# Mutating a minibinder against DolP

The target was the outer membrane lipoprotein DolP from Haemophilus influenzae.

Target sequence: CVAAVIGGGAVAAKVATDPRTTGTQIDDETLEFKVENAVEKDAQIKAEGRVNAVSYNGRVLLIGQVPNSDVKDTATALAKGVEGVNEVYNELTVSPKISFAQISKDSWLTTQVKSKMFVDGRVKATDVKVISENGEVFLLGNVTQSQANAAADIASKISGVKKVIKVFKYLD

Starting binder sequence: LKERIKYYLRNPNLRRRYKRYLHEALRRGEADEAIRILDEIFMEALEDGDEEMVFNTIEVLPP

Here is the predicted structure of the unmutated complex.
């Protein structure tokens, strides 16, 4: 994972914490649901936080807002405890929950990135999971470095994108 | 063109037809203007508190 800063949308990569599970194959949607449920067992997260889990082959990204850093660390621990989780990238921010307007803008950003990737063709759009949070676009998938760079380039050029974070596993 | 697209987005049948047109235009690389207009419609709807239009705009642009 290599960080890069490009144009109006910064591009970064994060180093995952290493979970203990290996070789387990769980459907990503099922894993996302289980992780979100596990994290919401924490009373502060349930009452004051907003946590979404995105999974690609057991690589789990946590995004959203939590009230303090202890809760952020607890979210990582709870996510790691879920069977099938291989890696956890914790991108939760310590901040108030974002507004409906910002959530709506994030959905719109995600939709635009997906549509642009579909037409560009340098990367197969179905090989990249796209999610936006508070104006930042996260890209997950198993792709080549060339494909990852193309996806990040496309995302960084969408109006309103503050930052692009690559959470890829490189095939080359 | 903006007002025509807004009219399409408010009617479920026309919205589905516009979504199909937009999907085809995306495949041909001819959707840039439409996406720019949809972005204007989205931002206007968000500012106006028009939740229906906000959701309709998001829904019409195919992934």
């Amino acid at each position: 994972c290599v960080a890069a800063v490009i144009g109006g949308g910064a591009v970064a990569a994060k180093v995952a914490t290493d979970p203990r599970t290996t070789g387990t194959q769980i459907d990503d949607e099922t894993l996302e649901f289980k992780v979100e449920n596990a994290v919401e067992k924490d009373a502060q997260i349930k009452a004051e936080g907003r946590v979404n889990a995105v999974s690609y082959n057991g690589r789990v990204l946590l995004i959203g807002q939590v009230p303090n850093s202890d809760v952020k660390d607890t979210a990582t621990a709870l996510a790691k405890g879920v069977e099938g989780v291989n890696e956890v990238y914790n991108e939760l921010t310590v901040s108030p929950k974002i507004s409906f307007a910002q959530i709506s803008k994030d959905s719109w950003l995600t939709t635009q990135v997906k549509s642009k990737m579909f037409v560009d063709g340098r990367v197969k759009a179905t090989d990249v999971k796209v999610i936006s949070e508070n104006g930042e676009v996260f890209l997950l998938g198993n792709v080549t470095q060339s494909q990852a760079n193309a996806a990040a380039d496309i995302a960084s050029k969408i109006s309103g994108v503050k930052k692009v974070i690559k959470v890829f596993k490189y095939l080359d | 063109l903006k007002e025509r697209i807004k009219y399409y987005l408010r009617n479920p049948n026309l919205r589905r037809r516009y979504k199909r047109y937009l999907h085809e235009a995306l495949r041909r690389g001819e959707a840039d203007e439409a996406i720019r207009i949809l972005d204007e419609i989205f931002m206007e709807a968000l500012e106006d508190g028009d939740e229906e239009m906000v959701f309709n705009t998001i829904e019409v642009l195919p992934p």

All structures and outcomes here are computed predictions, not laboratory measurements.

## The binder's C-terminal end and the edges of the interface

Design 1 introduced E51D and P63V into the starting binder, and predicted binding was much stronger. In the binder's terminal loop, P63 had only grazed target K114, whereas V63 packed against it. In helix 4, the shorter D51 gave up E51's packing on target F100, and binder F55 lost its contact there too. Valine's fit against the lysine's hydrocarbon stem may explain the gain, but neither mutation was tested alone. This design became the template, the best so far and the basis for further mutations.

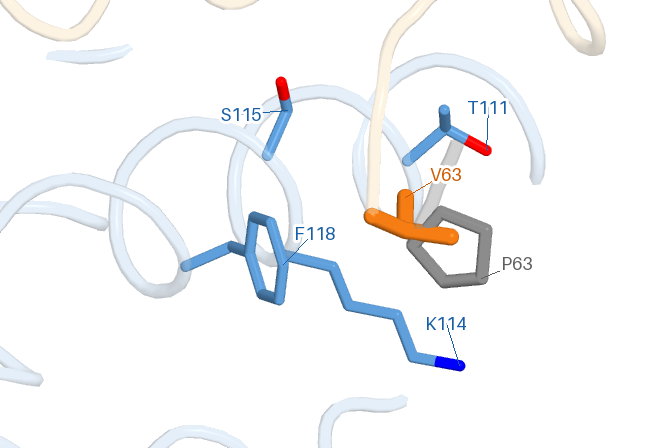
P63V near target T111, K114, S115 and F118, with the old side chain in gray, the new one in orange and target residues in blue. These views use one predicted model apiece and draw its polar contacts as dashes; some don't hold up in repeat predictions, and the text doesn't count them.

Design 2 made the mutation K19R, which was predicted to be slightly helpful. Neither lysine nor arginine at this helix 2 position kept contact with DolP, so the contacts do not explain the gain. R19 joined the template.

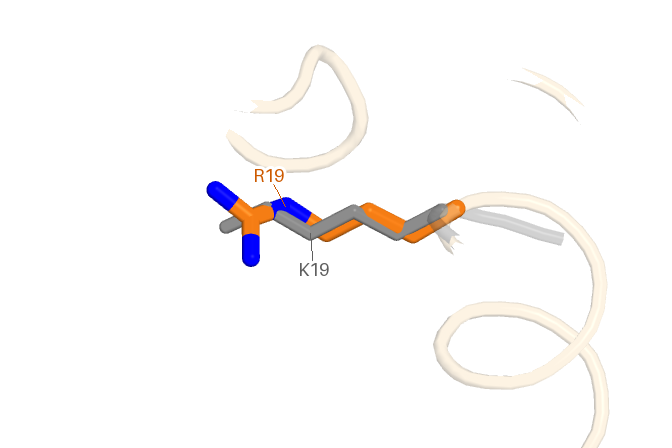
K19R, with no target residue close enough to draw.

With V54S in design 3, predicted binding was about the same. The helix 4 valine had brushed target S104; serine made no lasting contact, while binder I58 gained packing against target S107. So light a touch apparently contributed little. The template kept V54.

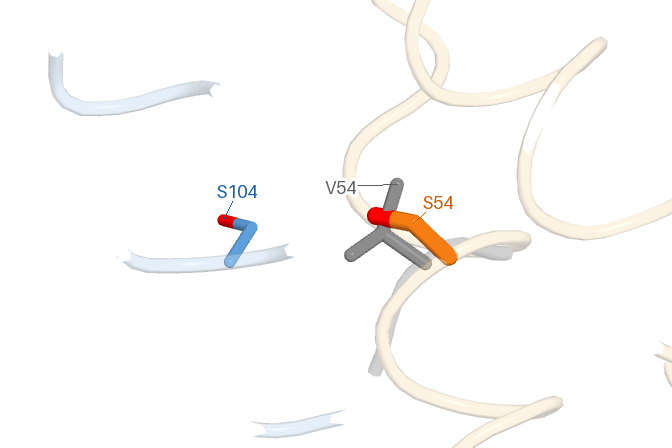
V54S beside target S104.

## Helices 2, 3 and 4 along target W108 to V119

Design 4 combined R16E, L26I, T57I and V63I, and was computed to be strongly unfavorable. In the template, binder L26 lay against target K116 and V119, T57 against target W108, and V63 against target K114, while R16 had no steady partner. The mutant could not be placed reliably on DolP, so the charge reversal and the three reshaped contacts all remained possible causes. It was discarded.

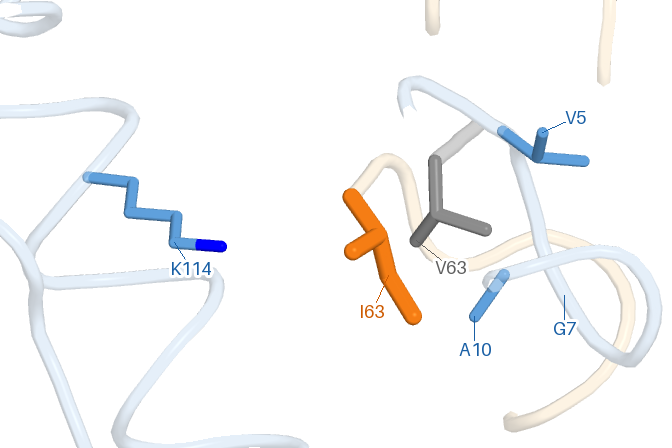
V63I with target V5, G7, A10 and K114.

Design 5 carried H23W, D39W, F42K and I58S, and predicted binding was much weaker. Binder H23 had rested on target F118. The other three had all met target W108: D39 through a hydrogen bond, I58 through packing, and F42 through packing that extended to target S104 and K105. No dependable binding pose emerged. Replacing two hydrophobic side chains with polar ones, and a small hydrogen-bond acceptor with a bulky ring, plausibly dismantled the tryptophan's surroundings. The template stood.

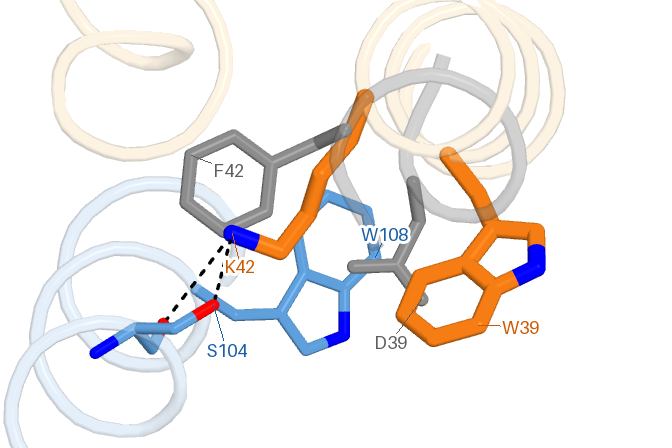
F42K and D39W with target S104 and W108.

In design 6, L26Y, I58H, P62N and V63M were predicted to be very harmful. Binder L26, I58 and V63 had supplied aliphatic packing, and P62 had made a backbone hydrogen bond to target S115. The mutant's position on DolP was uncertain. Rings with polar groups may have fitted poorly at 26 and 58, although no single mutation could be blamed. None was kept.

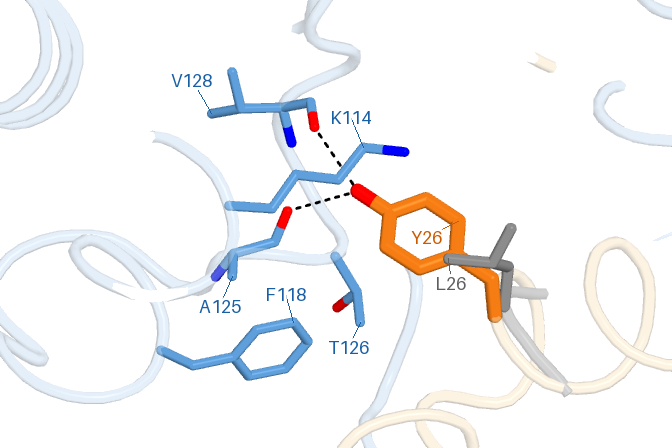
L26Y with target K114, F118, A125, T126 and V128.

Design 7 paired V54I with T57I in helix 4, and predicted binding was weaker. I57 packed on target W108 as threonine had, but I54 met target V2 instead of grazing S104. Binder D51 also packed against target C1 and hydrogen-bonded to its backbone, and binder I58 reached target S107. Extra contacts, here mostly with the target's N-terminus, did not make a better design, and the template was unchanged.

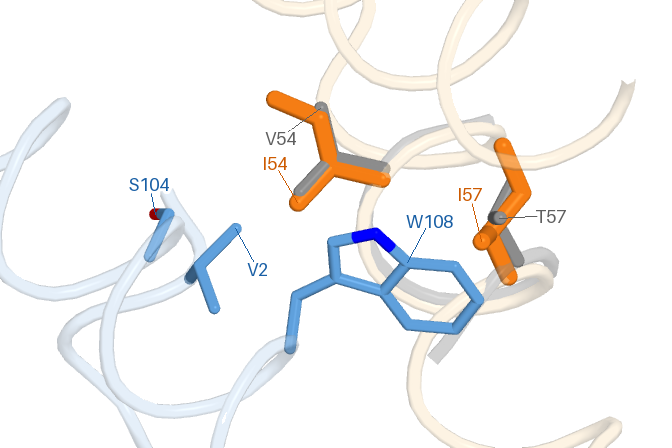
V54I and T57I with target V2, S104 and W108.

Design 8 brought together T57I, I58F, P62T and V63Y, a set computed to be highly unfavorable. Binder T57 and I58 had both leaned on target W108, while P62 and V63 had engaged target S115 and K114. The larger aromatic side chains may have crowded this end of the interface, but there was no trustworthy pose to confirm it. The set was dropped.

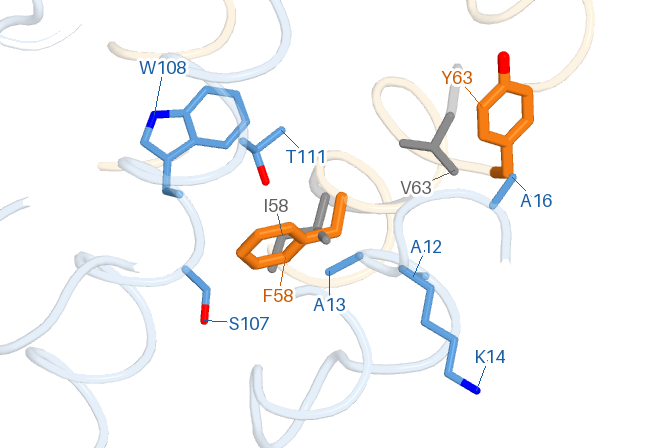
I58F and V63Y with target residues including K14, S107, W108 and T111.

R27N, in design 9, was predicted to be harmless but brought no gain. The helix 2 arginine had packed against target V119, which the shorter asparagine scarcely reached. That contact seemed dispensable, perhaps because binder L26 also covered V119. R27 stayed in the template.

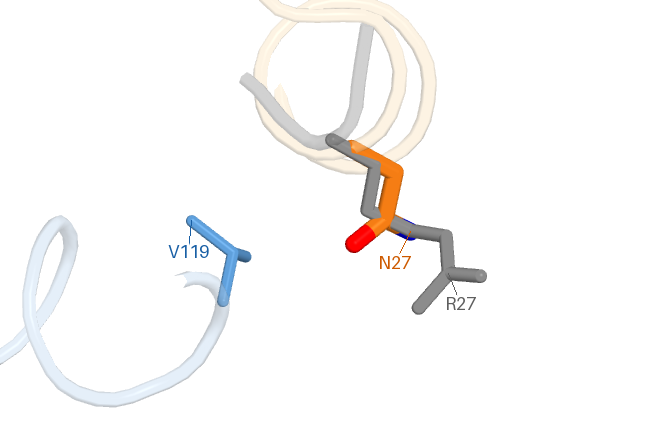
R27N beside target V119.

Design 10 contained H23M, D32Y, L46K and I58S, and predicted binding was far weaker. Binder D32 had formed a salt bridge with target K116, which tyrosine cannot reproduce. L46 had packed against target A101 and K105, where a lysine would bring like charges together. H23 and I58 had contacted target F118 and W108, respectively. Any of these changes could have contributed to the lack of a settled pose, and all were discarded.

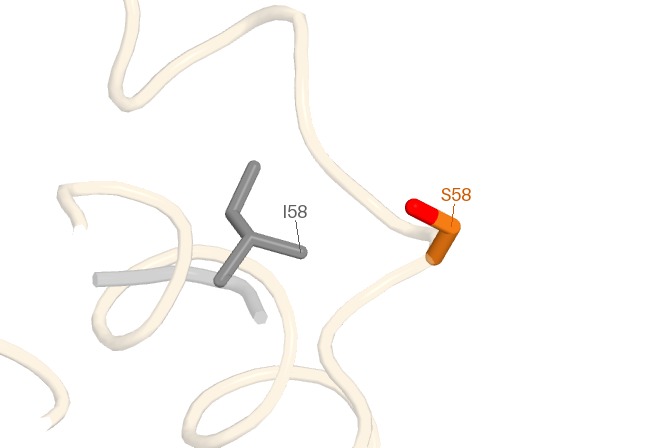
I58S, with no target residue within drawing distance.

## Helix 3 near target K105, and the end of helix 4

Design 11 joined L46I to T57I and was predicted to be very harmful. Binder L46 had sat against target A101 and K105, and T57 against target W108; afterward, the binder had no reliable placement. Isoleucine branches closer to the backbone than leucine and can pack differently in a helix, but the old contacts did not account for so large a loss. The template was retained.

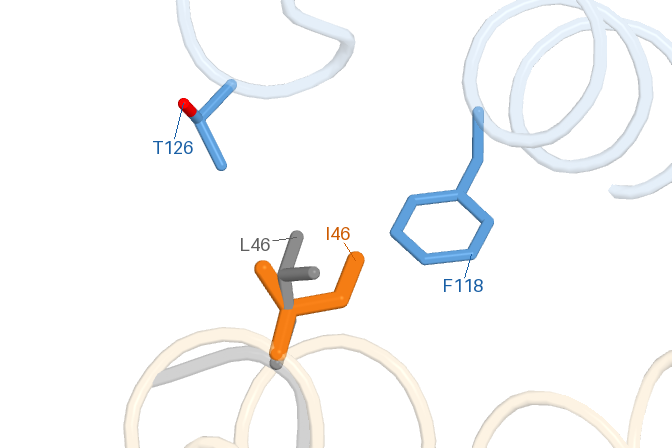
L46I with target F118 and T126.

In design 12, V54I, F55M, T57I and P62E made predicted binding slightly stronger. Binder I54 still only skimmed target S104, M55 had no steady contact, and I57 stayed on target W108. E62 packed on target T111, while the backbone hydrogen bond to target S115 passed from binder position 62 to L61. Binder L26 also gained packing on S115, and V63 moved from target K114 to F118, which binder H23 released.

V54I and T57I had been unfavorable as a pair, so F55M, P62E or both apparently offset them. All four entered the template.

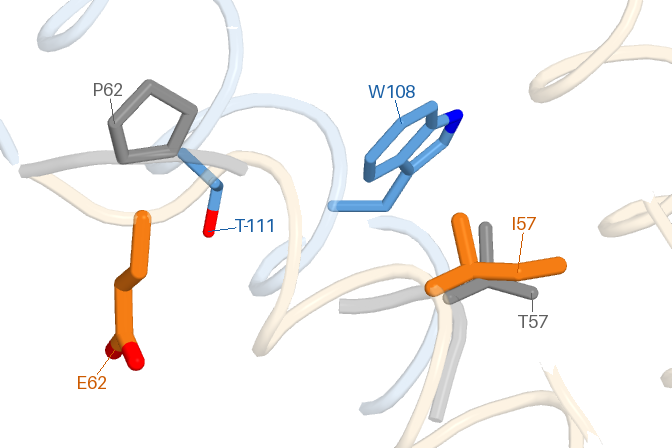
P62E and T57I with target W108 and T111.

Design 13 tested L46I alone, and predicted binding was much weaker. Leucine had packed against target A101 and K105, whereas the isoleucine variant found no convincing pose. In this template, even moving one methyl branch was poorly tolerated, and L46 was kept.

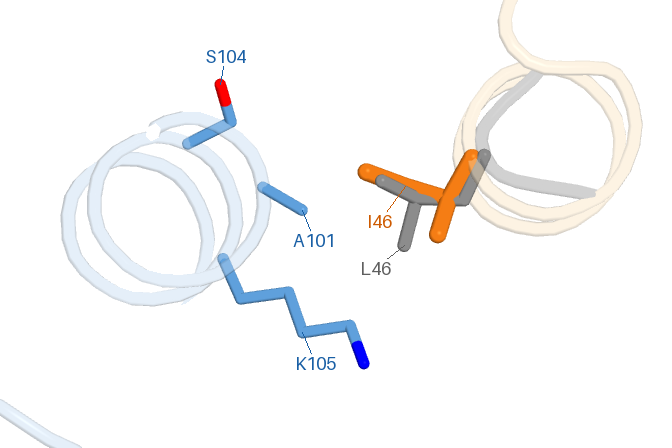
L46I with target A101, S104 and K105.

## The rim and the binder's outer positions

Design 14 introduced N11R in a loop and A25L in helix 2, and was computed to be unfavorable. Neither position held a target contact before or after. Elsewhere, binder L26 lost target S115 and E62 picked up target V2, which suggests an indirect effect on how the binder sat. Neither mutation was carried forward.

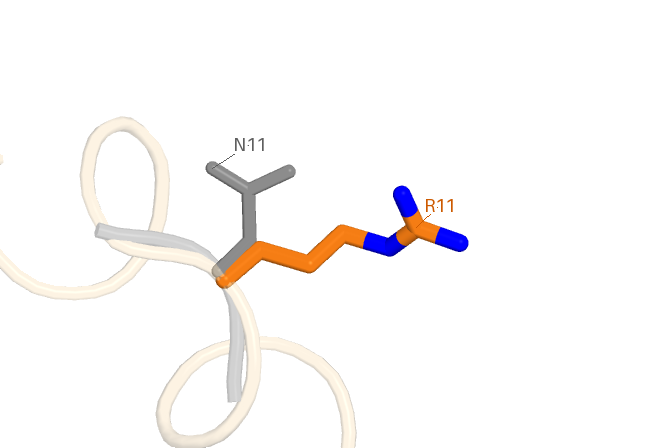
N11R, with no target residue near enough to show.

Design 15 combined D39T, M43E, D51E and I57T, and was predicted to be roughly neutral. Binder T39 preserved the hydrogen bond to target W108 and added packing, and T57 stayed on that ring, although I58 left it. E43 lost methionine's contact with target K105, and E51 lost aspartate's faint touch on target F100. Meanwhile, binder I35 gained target Q112 and V63 regained target K114. Gains and losses may have balanced, and the template did not change.

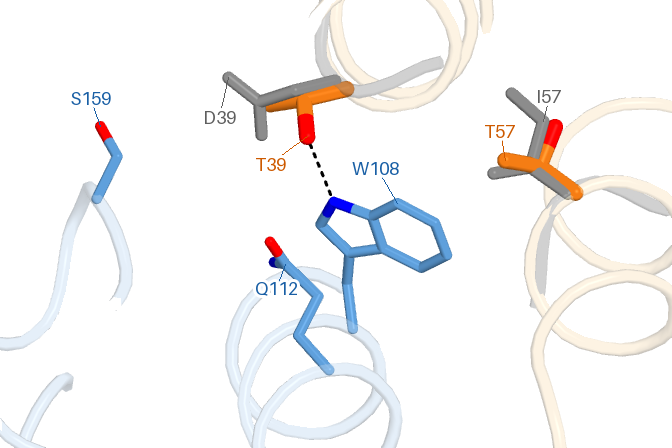
D39T and I57T with target W108, Q112 and S159.

In design 16, K6R, E24R, L46I and M53L were computed to be slightly favorable. Binder I46 packed on target A101 and K105 just as leucine had, and L61 lost its backbone hydrogen bond to target S115. Positions 6, 24 and 53 had no steady target contact in either form. Since L46I alone had been very harmful, one or more of these three apparently compensated, perhaps through the binder's own fold; the contacts do not show how. All four joined the template.

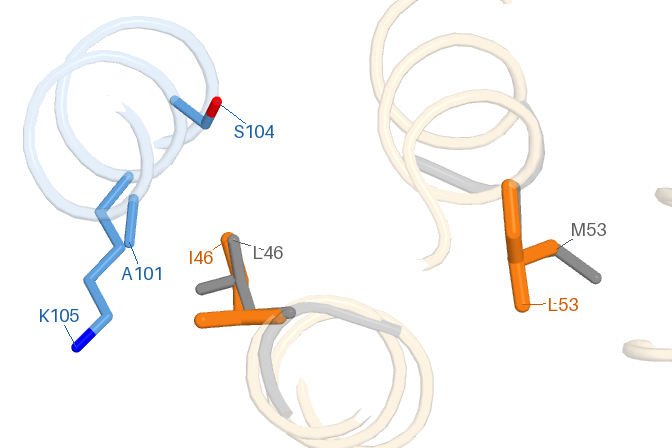
L46I and M53L with target A101, S104 and K105.

Design 17 carried R20E, M43E, I46L and D51E, and predicted binding was weaker. Binder E43 turned a light touch on target K105 into a salt bridge, E51 packed on target F100, and L46 kept isoleucine's partners. Binder L26 gained target K116, I58 gained target T111, and L61 recovered its hydrogen bond to target S115. These gains do not explain the decline. The charge reversal at position 20, which had no steady target contact, was a possible but unisolated cause. The template stood.

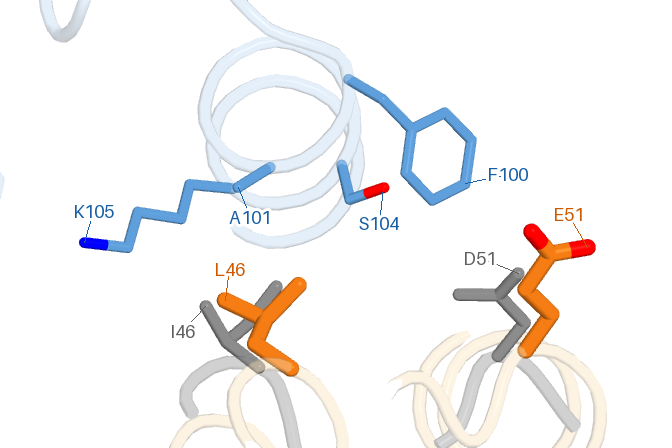
I46L and D51E with target F100, A101, S104 and K105.

With R36E, M43E, E59D and V63P in design 18, predicted binding was essentially unchanged. Binder E43 again formed a salt bridge with target K105, and P63 matched valine's packing on target K114, S115 and F118. Positions 36 and 59 remained without steady partners. Binder I58 packed on target T111 and E62 hydrogen-bonded to it, while L26 traded target S115 for K116 and I46 lost target K105. The rearrangement brought no net benefit and was not adopted.

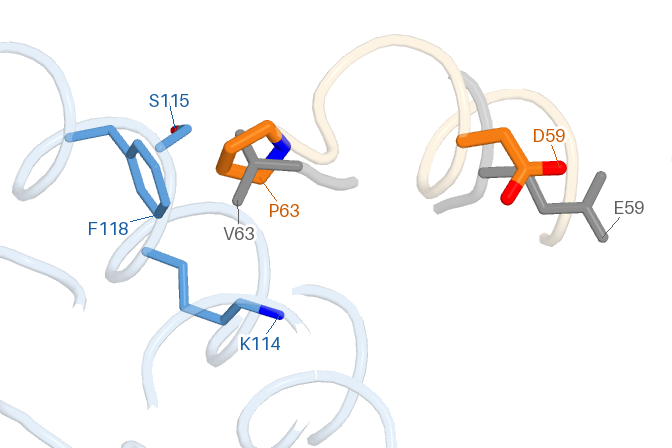
V63P and E59D with target K114, S115 and F118.

## The interface as a whole

Design 16 was the best overall, with a confidently modelled interface and much stronger predicted binding than the starting binder. It carried K6R, K19R, E24R, L46I, E51D, M53L, V54I, F55M, T57I, P62E and P63V.

Final binder sequence: LKERIRYYLRNPNLRRRYRRYLHRALRRGEADEAIRILDEIFMEAIEDGDDELIMNIIEVLEV

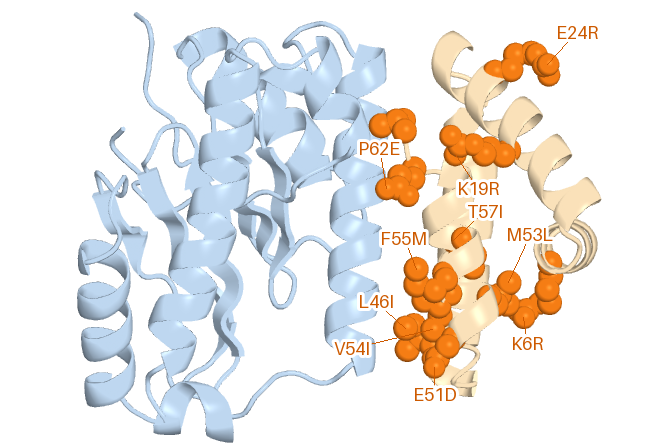
The final complex, with DolP in pale blue, the binder in pale orange and side chains that differ from the start as orange spheres.

The predictions favor a binder that surrounds target W108 with hydrophobic side chains, here L38, F42, I57, I58 and L61, and offers it a hydrogen-bond partner at 39. Threonine also kept the contacts at 39 and 57. On one side, the favored designs placed binder L26 against target V119, an acidic D32 opposite target K116, and a compact nonpolar residue at 63 near target K114 and F118. On the other, an aliphatic residue at 46 covered target A101 and K105, though isoleucine served only with accompanying mutations.

The predictions argue against polar or aromatic replacements at binder position 58 and lysine at 42 or 46, with the caution that these appeared only in combinations. They also give little reason to pursue a salt bridge to target K105 or contacts with DolP's N-terminus, since neither accompanied an improvement. They favor preserving the packing around W108 and judging each further mutation in the sequence that will carry it.